Mutating an antibody Fv against a putative zinc-finger protein

The target is a putative zinc-finger domain-containing protein from Mycobacteriales.

Target sequence, whose residues carry no prefix: MDCQDLVELVTAYLEDDMDPDARARFETHLGECSGCATYLEQIEQTVHTLGALPPEELDPALRDRLLDAFREWR

Starting Fv, numbered sequentially along its heavy (H:) and light (L:) chains: VH: QVQLQESGPGLVAPSQSLSITCTVSGFPMRYYFINWVRQPPGKGLEWLGMIIGERVTYYNSALKSRLSISKDNSKSQVFLKMNSLHTDDTARYYCARTGNNALDYWGQGTTLTVSS VL: DIVLTQSPASLSASVGETVTITCRASGNIDNNLAWYQQKQGKSPQLLVYYADNLEDGVPSRFSGSGSGTQYSLKINSLQPDDFGSYYCQHYGGNSVTFGGGTKLEIK

Co-folded model of the target and the binder:
């Protein structure tokens, strides 16, 4: 698994939607590459930040576009 | 400001169990292996095991029957438990984070003495 | 399981000298090797990862090299602050292994 493979699987990992072997390969790569681990923490922080904004602070259309940009936002 | 800090009982009698806590800050530990390493006085480093994700664990095969590593991601804590202590288990116990297949950040360690 | 053998077990050198510490693996480890410095009474500190990558903040007089089963840590222009113990480490996917250590003493 390389860094690009990991990026494509981030949503599946965060949603616990991976079989055990795929999860093990993903987690092995997190140990191999500190940049990928940092990437995940940055994605998680971004998701939490967007979800914490009150609806009235963002234009609804803009909020929907931002949430769509992060694909599979929870 | 990545930080790791160990806390434990200090002194334990033989045949009892050890419980040591690693508290981390400055990073979300779910995405990092957290390792336990010990060092007997005047001796080298011995890896004990590691944990990542929700609860995926790996152990030193020579010690696996006596070890249990667990974590609470919401409290940023990792726990080491070791049963059936011997005086040979006297050591400084460290927790450390994996980055690039190395241990890039270490706690200060906590000393365990196993003595009657 | 991979066994790491460090040599020498101890070494004395003077300030300004260049020293080399070696780590031999019992099988090919494909540069999955790190080096640590441990000063008396302190936690280990990472110097080198993946055989030859210098960790941020480590002085450039430290360098790692090697491949396959043979690896070395080189310290150029030895400083008083460099004495202590040095360990190599291998990551085997599901396990971590340390070498026996090398104690560096300054004459």
């Amino acid at each position: 698994m390389d860094c690009q493979d990991l990026v494509e699987l981030v949503t599946a990992y965060l949603e616990d939607d991976m079989d055990p072997d795929a999860r093990a390969r993903f987690e092995t790569h997190l140990g191999e590459c500190s940049g990928c681990a940092t990437y995940l923490e940055q994605i998680e922080q971004t998701v939490h930040t967007l979800g914490a904004l009150p609806p009235e602070e963002l234009d609804p259309a803009l909020r929907d576009r931002l949430l769509d940009a992060f694909r599979e936002w929870r | 400001q990545v930080q790791l800090q160990e806390s434990g009982p200090g002194l334990v009698a033989p045949s009892q169990s050890l419980s040591i806590t690693c508290t981390v800050s400055g990073f979300p530990m779910r995405y990092y292996f957290i390792n336990w390493v010990r060092q007997p006085p005047g001796k080298g480093l011995e890896w004990l095991g590691m944990i990542i994700g929700e609860r995926v664990t790996y152990y030193n095969s020579a010690l696996k029957s006596r070890l249990s590593i667990s974590k609470d991601n919401s409290k940023s804590q990792v726990f080491l438990k070791m049963n059936s202590l011997h005086t040979d288990d006297t050591a400084r116990y460290y927790c450390a984070r994996t980055g690039n297949n190395a241990l890039d950040y270490w706690g200060q360690g906590t000393t365990l003495t196993v003595s009657s | 399981d991979i066994v790491l053998t460090q040599s020498p077990a101890s070494l004395s050198a003077s300030v300004g000298e260049t020293v080399t510490i070696t780590c031999r693996a019992s099988g090919n480890i494909d540069n999955n090797l790190a080096w640590y410095q441990q000063k008396q009474g302190k936690s280990p500190q990472l110097l080198v990862y993946y055989a030859d990558n210098l960790e941020d903040g480590v002085p450039s007089r430290f360098s790692g090299s090697g491949s396959g089963t043979q690896y070395s840590l080189k310290i150029n222009s030895l400083q008083p602050d460099d004495f202590g113990s040095y360990y190599c480490q291998h990551y085997g996917g599901n396990s971590v292994t340390f070498g026996g250590g090398t104690k560096l003493e300054i004459k």

All structures and binding outcomes here are computed predictions, not laboratory measurements.

The first step is H:Y32V/H:G53N. H:Y32 rests on the target's A37 and hydrogen-bonds to E41, while H:G53 grazes Y13 and E27. Is this variant going to bind the target worse?

Prediction: Yes, far worse. It has no reliable bound pose, so the starting design remains the incumbent, the best so far. Valine cannot supply tyrosine's hydrogen bond, and asparagine may crowd the space glycine leaves, but either could be responsible.

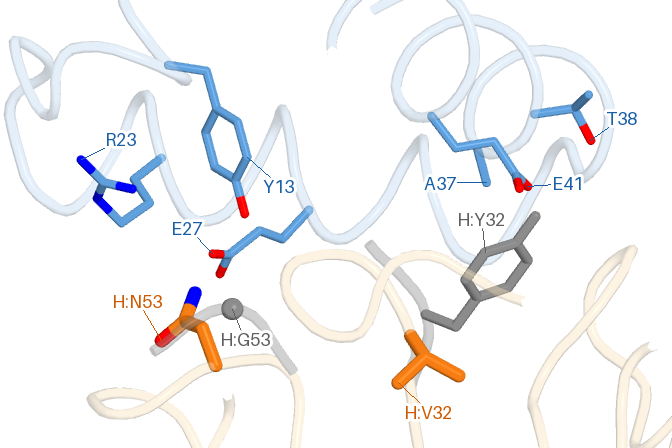
H:Y32V/H:G53N laid onto the earlier pose near Y13, E27, A37 and E41, with old side chains gray, new ones orange and target residues blue. Dashes in these pictures mark polar contacts in a single prediction; the text follows the consensus of the predictions, so the two can differ.

Next comes H:P28A/H:V56I. H:P28 lies against E41, and H:V56 only brushes E27. Is this a gain, a loss or a wash?

Prediction: A large loss. The Fv cannot be placed with confidence, leaving no contacts to explain why two modest changes cost so much.

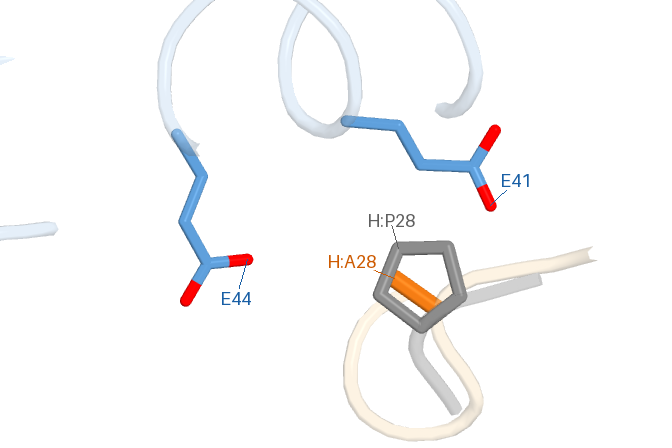
H:P28A beside target residues E41 and E44.

H:P28S/H:N101G changes the same proline along with H:N101, which touches E32 and hydrogen-bonds to its backbone, besides bonding backbone to backbone with G31. Does this compromise recognition of the target?

Prediction: Yes, severely. No dependable pose emerges. Both mutations add backbone freedom and may loosen their loops, though their effects cannot be separated.

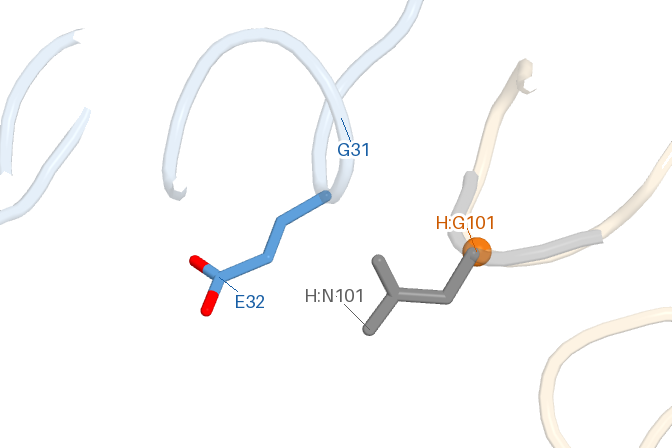
H:N101G laid onto the earlier pose beside target residues G31 and E32.

In H:Y31F/H:V56D, the valine near E27 changes together with H:Y31, which nestles among Y13, L14, L40, E41 and E44 and hydrogen-bonds to E44. Briefly, what happens to binding?

Prediction: It improves greatly, and this becomes the incumbent. H:F31 keeps those neighbors without the hydrogen bond. H:D56 lies against R23 and E27, forming a salt bridge with R23 despite E27's nearby negative charge. A plain ring may suit the partly hydrophobic patch, and the salt bridge may help, but neither is tested alone.

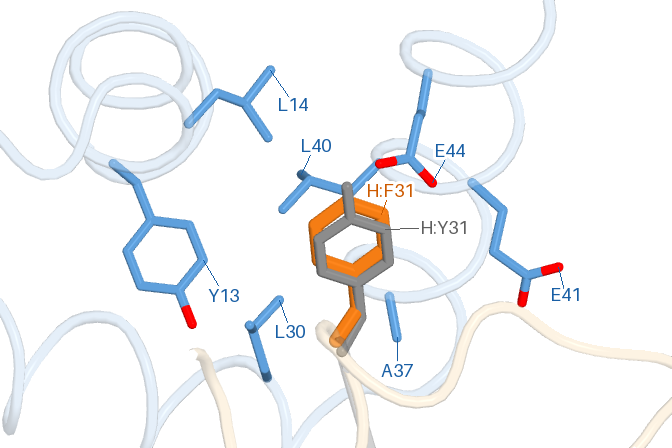
H:Y31F among target residues Y13, L14, L40, E41 and E44.

Now H:P28A alone replaces the CDR-H1 proline resting on E41. Will the variant bind worse?

Prediction: No, better, and the mutation is kept. H:A28 still touches E41 and adds a backbone hydrogen bond to it, plausibly because alanine has the amide hydrogen that proline lacks. Its earlier failure therefore seems to reflect the partner mutation or the different background.

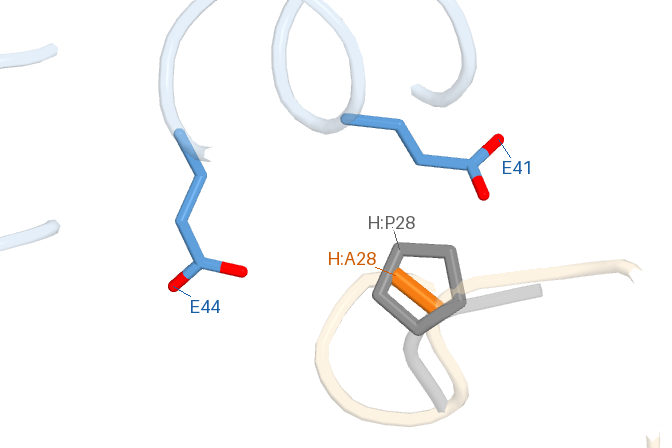
H:P28A with target residues E41 and E44.

H:N101S/H:D104E alters CDR-H3. H:N101 holds G31 through its backbone and touches E32, while H:D104 has no lasting target contact. Gain, loss or wash?

Prediction: A wash, so the incumbent stays. H:S101 keeps the G31 bond but lets go of E32, and H:E104 skims S34. H:N100 trades one hydrogen bond to S34 for another made by its own backbone, while L:Y91 reaches G31 and the backbone of T28. These shifts may cancel out.

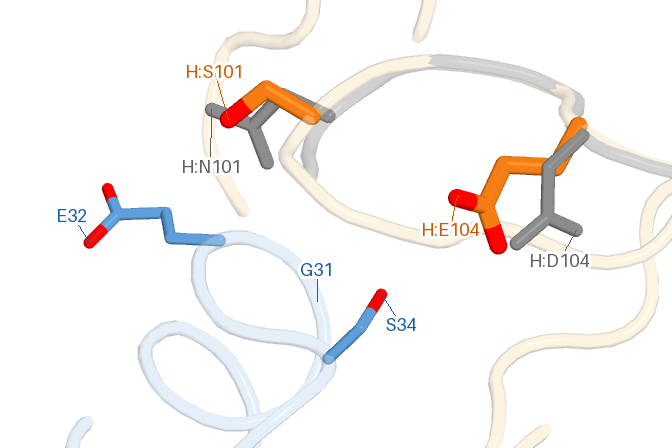
H:N101S/H:D104E near target residues G31, E32 and S34.

H:N101S/L:Y91H changes that same asparagine, beside G31 and E32, plus a CDR-L3 tyrosine with no stable target contact in the incumbent. Does recognition suffer?

Prediction: No, it improves, and both mutations carry forward. H:S101 retains the backbone bond to G31, and L:H91 makes no persistent contact. The contacts do not explain this gain.

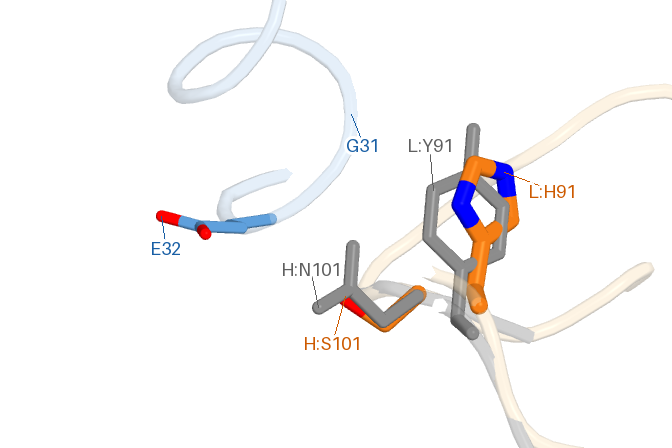
H:N101S/L:Y91H with target residues G31 and E32.

H:F27W/H:T98A enlarges a ring that just reaches E41 and trims a threonine seated on G31. In short, how does binding fare?

Prediction: It is greatly impaired. H:W27 still only grazes E41, and H:A98 loses G31. H:Y32 gains a hydrogen bond to T38, but H:R30 loses its bond to the L14 backbone. Lost packing or a loop displaced by tryptophan could be the cause.

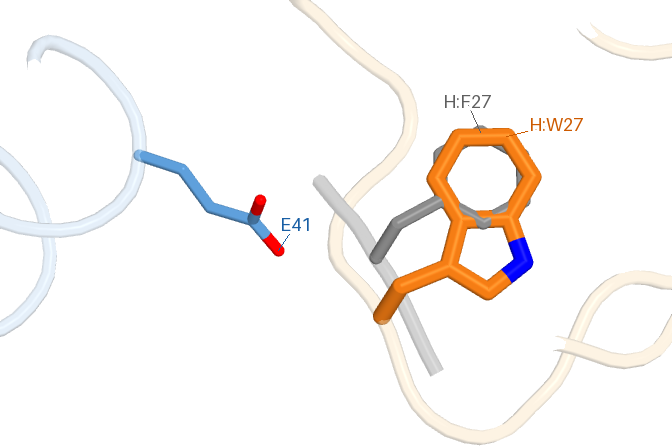
H:F27W beside target residue E41.

H:G53V adds a side chain in CDR-H2, where glycine lightly meets Y13 and E27. Is binding going to be worse?

Prediction: Yes, far worse. H:V53 presses on E27, H:I52 loses that contact, and H:E54 comes close to E27's like charge. H:R30 also parts from L14. There seems to be little room here, which would fit the earlier asparagine variant too.

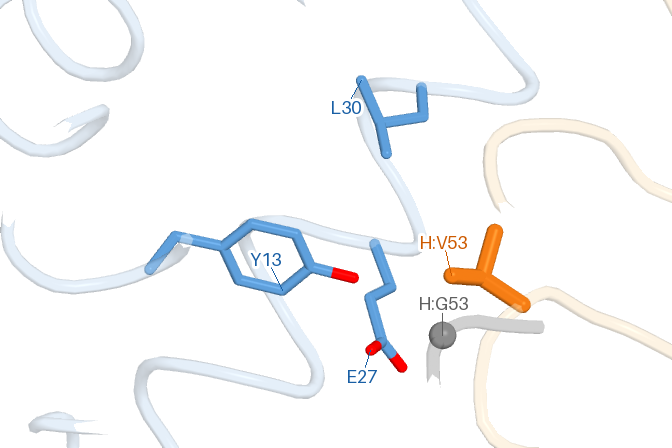
H:G53V near target residues Y13, E27 and L30.

H:F33V removes a ring lying across E27 and G31. As a quick check, is that a gain, a loss or a wash?

Prediction: A loss. H:V33 scarcely reaches G31. Although H:N100 settles against S34, H:I52 leaves L30 and H:R30 leaves L14. Valine is probably too short to cover this helix surface and support the neighboring contacts.

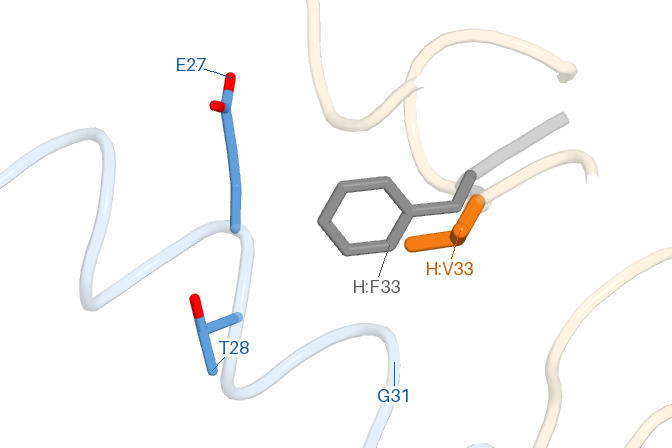
H:F33V near target residues E27, T28 and G31.

H:F33Y/H:S101P adds a hydroxyl to that ring over E27 and G31, and replaces the serine whose backbone bonds to G31. Is recognition compromised?

Prediction: Yes, badly. No convincing complex forms. Proline may disrupt the backbone pairing, or the hydroxyl may fit poorly; this step cannot tell which.

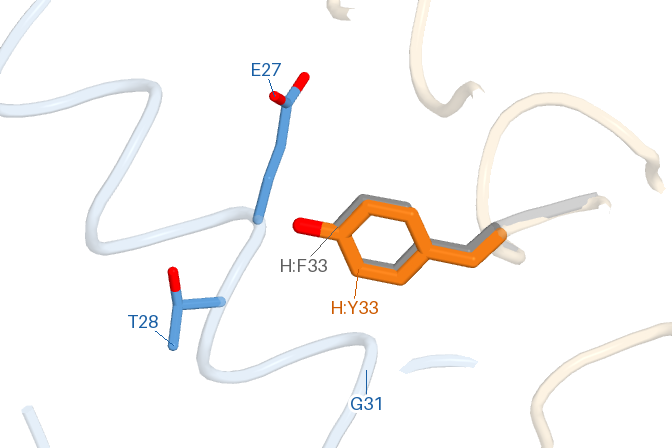
H:F33Y near target residues E27, T28 and G31.

H:D56T/H:G99A replaces the aspartate that pairs with R23 beside E27, and a glycine that brushes G31 and S34. Briefly, what is the effect on binding?

Prediction: Little or none, and the incumbent stands. H:T56 hydrogen-bonds to E27, while H:A99 stays in light contact with G31 and S34. The new bond and relief from charge repulsion may offset the lost salt bridge.

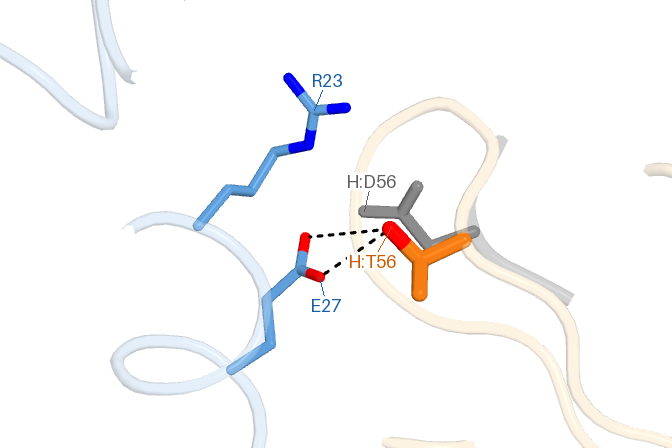
H:D56T with target residues R23 and E27.

H:F31A/H:D56K removes the ring set among Y13, L14, L30, L40, E41 and E44, and reverses the charge facing R23 and E27. Will this variant bind worse?

Prediction: Yes, far worse. Its placement on the target is uncertain. Alanine probably leaves the hydrophobic patch uncovered, and lysine may repel R23, though the blame cannot be divided.

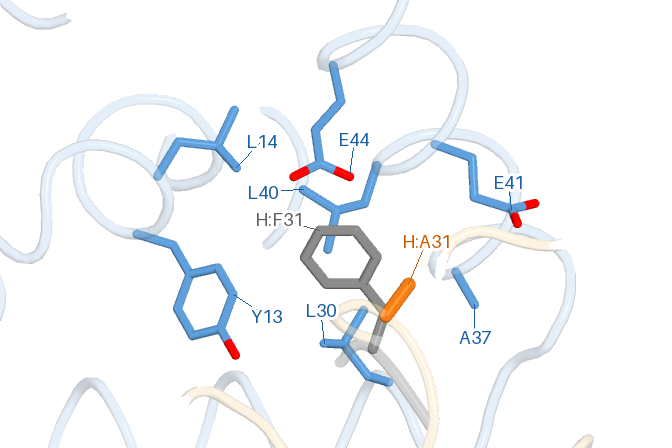
H:F31A among target residues Y13, L14, L30, L40, E41 and E44.

H:R30L/H:R55W replaces two arginines. H:R30 touches L14, bonds to its backbone and forms a salt bridge with E44; H:R55 pairs with D16, close to the positive R23. Gain, loss or wash?

Prediction: A large loss. No trustworthy pose remains. Neither replacement can form a salt bridge, which likely matters against this acidic target.

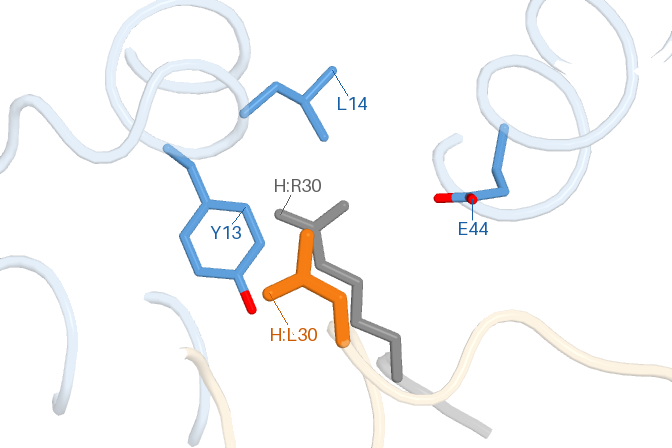
H:R30L near target residues Y13, L14 and E44.

H:D56S/H:S101P changes the aspartate paired with R23 and the serine bonded to the G31 backbone. Does this compromise recognition?

Prediction: Yes, greatly. H:S56 hydrogen-bonds to E27, and H:P101 and L:H91 touch E32, but the backbone bond from H:101 to G31 is gone. H:R30 also loses L14, and H:F33 loses E27. Since the similar threonine at H:56 appears tolerated, proline is the likelier cause, although it is never tested alone.

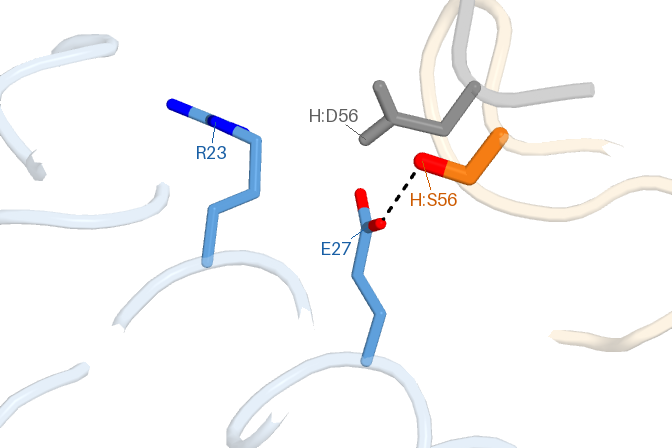
H:D56S with target residues R23 and E27.

The best design carries H:P28A/H:Y31F/H:V56D/H:N101S/L:Y91H. It has a confidently modelled interface and is predicted to bind far better than the start.

Final sequence: VH: QVQLQESGPGLVAPSQSLSITCTVSGFAMRFYFINWVRQPPGKGLEWLGMIIGERDTYYNSALKSRLSISKDNSKSQVFLKMNSLHTDDTARYYCARTGNSALDYWGQGTTLTVSS VL: DIVLTQSPASLSASVGETVTITCRASGNIDNNLAWYQQKQGKSPQLLVYYADNLEDGVPSRFSGSGSGTQYSLKINSLQPDDFGSYYCQHHGGNSVTFGGGTKLEIK

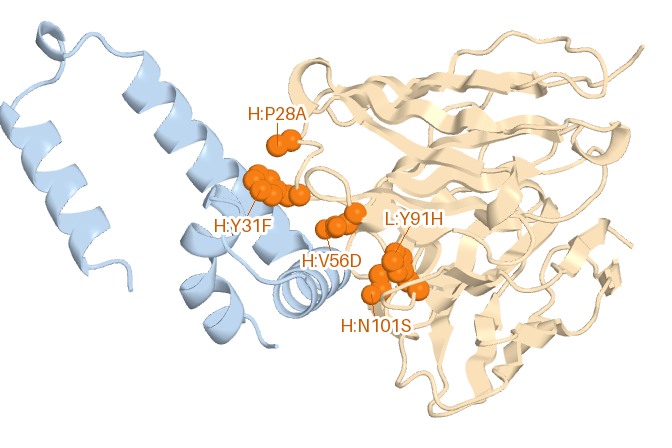
The final complex, with the target pale blue, the binder pale orange and side chains that differ from the start as orange spheres.

The predictions favor an interface carried mainly by the heavy chain. In CDR-H1, they favor phenylalanine at H:31 on the patch around Y13, L14, L30 and L40, tyrosine at H:32 over A37 and E41, and phenylalanine at H:33 across E27 and G31. Alanine at H:28 offers its backbone to E41. Around these, H:R30 and H:R55 pair with E44 and D16, H:I52 covers E27 and L30, and H:56 accepts aspartate facing R23 or, apparently, threonine bonding to E27. H:T98 rests on G31, the backbones of H:N100 and H:S101 bond to it, H:N100 also holds S34, and L:Y50 bonds to the E32 backbone.

The predictions argue most directly against adding bulk at H:G53 or shrinking H:F33. With less certainty, because the mutations come in pairs, they also disfavor proline at H:101, removing the rings at H:31 or H:32, enlarging H:F27 while trimming H:T98, and exchanging the interface arginines for hydrophobic side chains.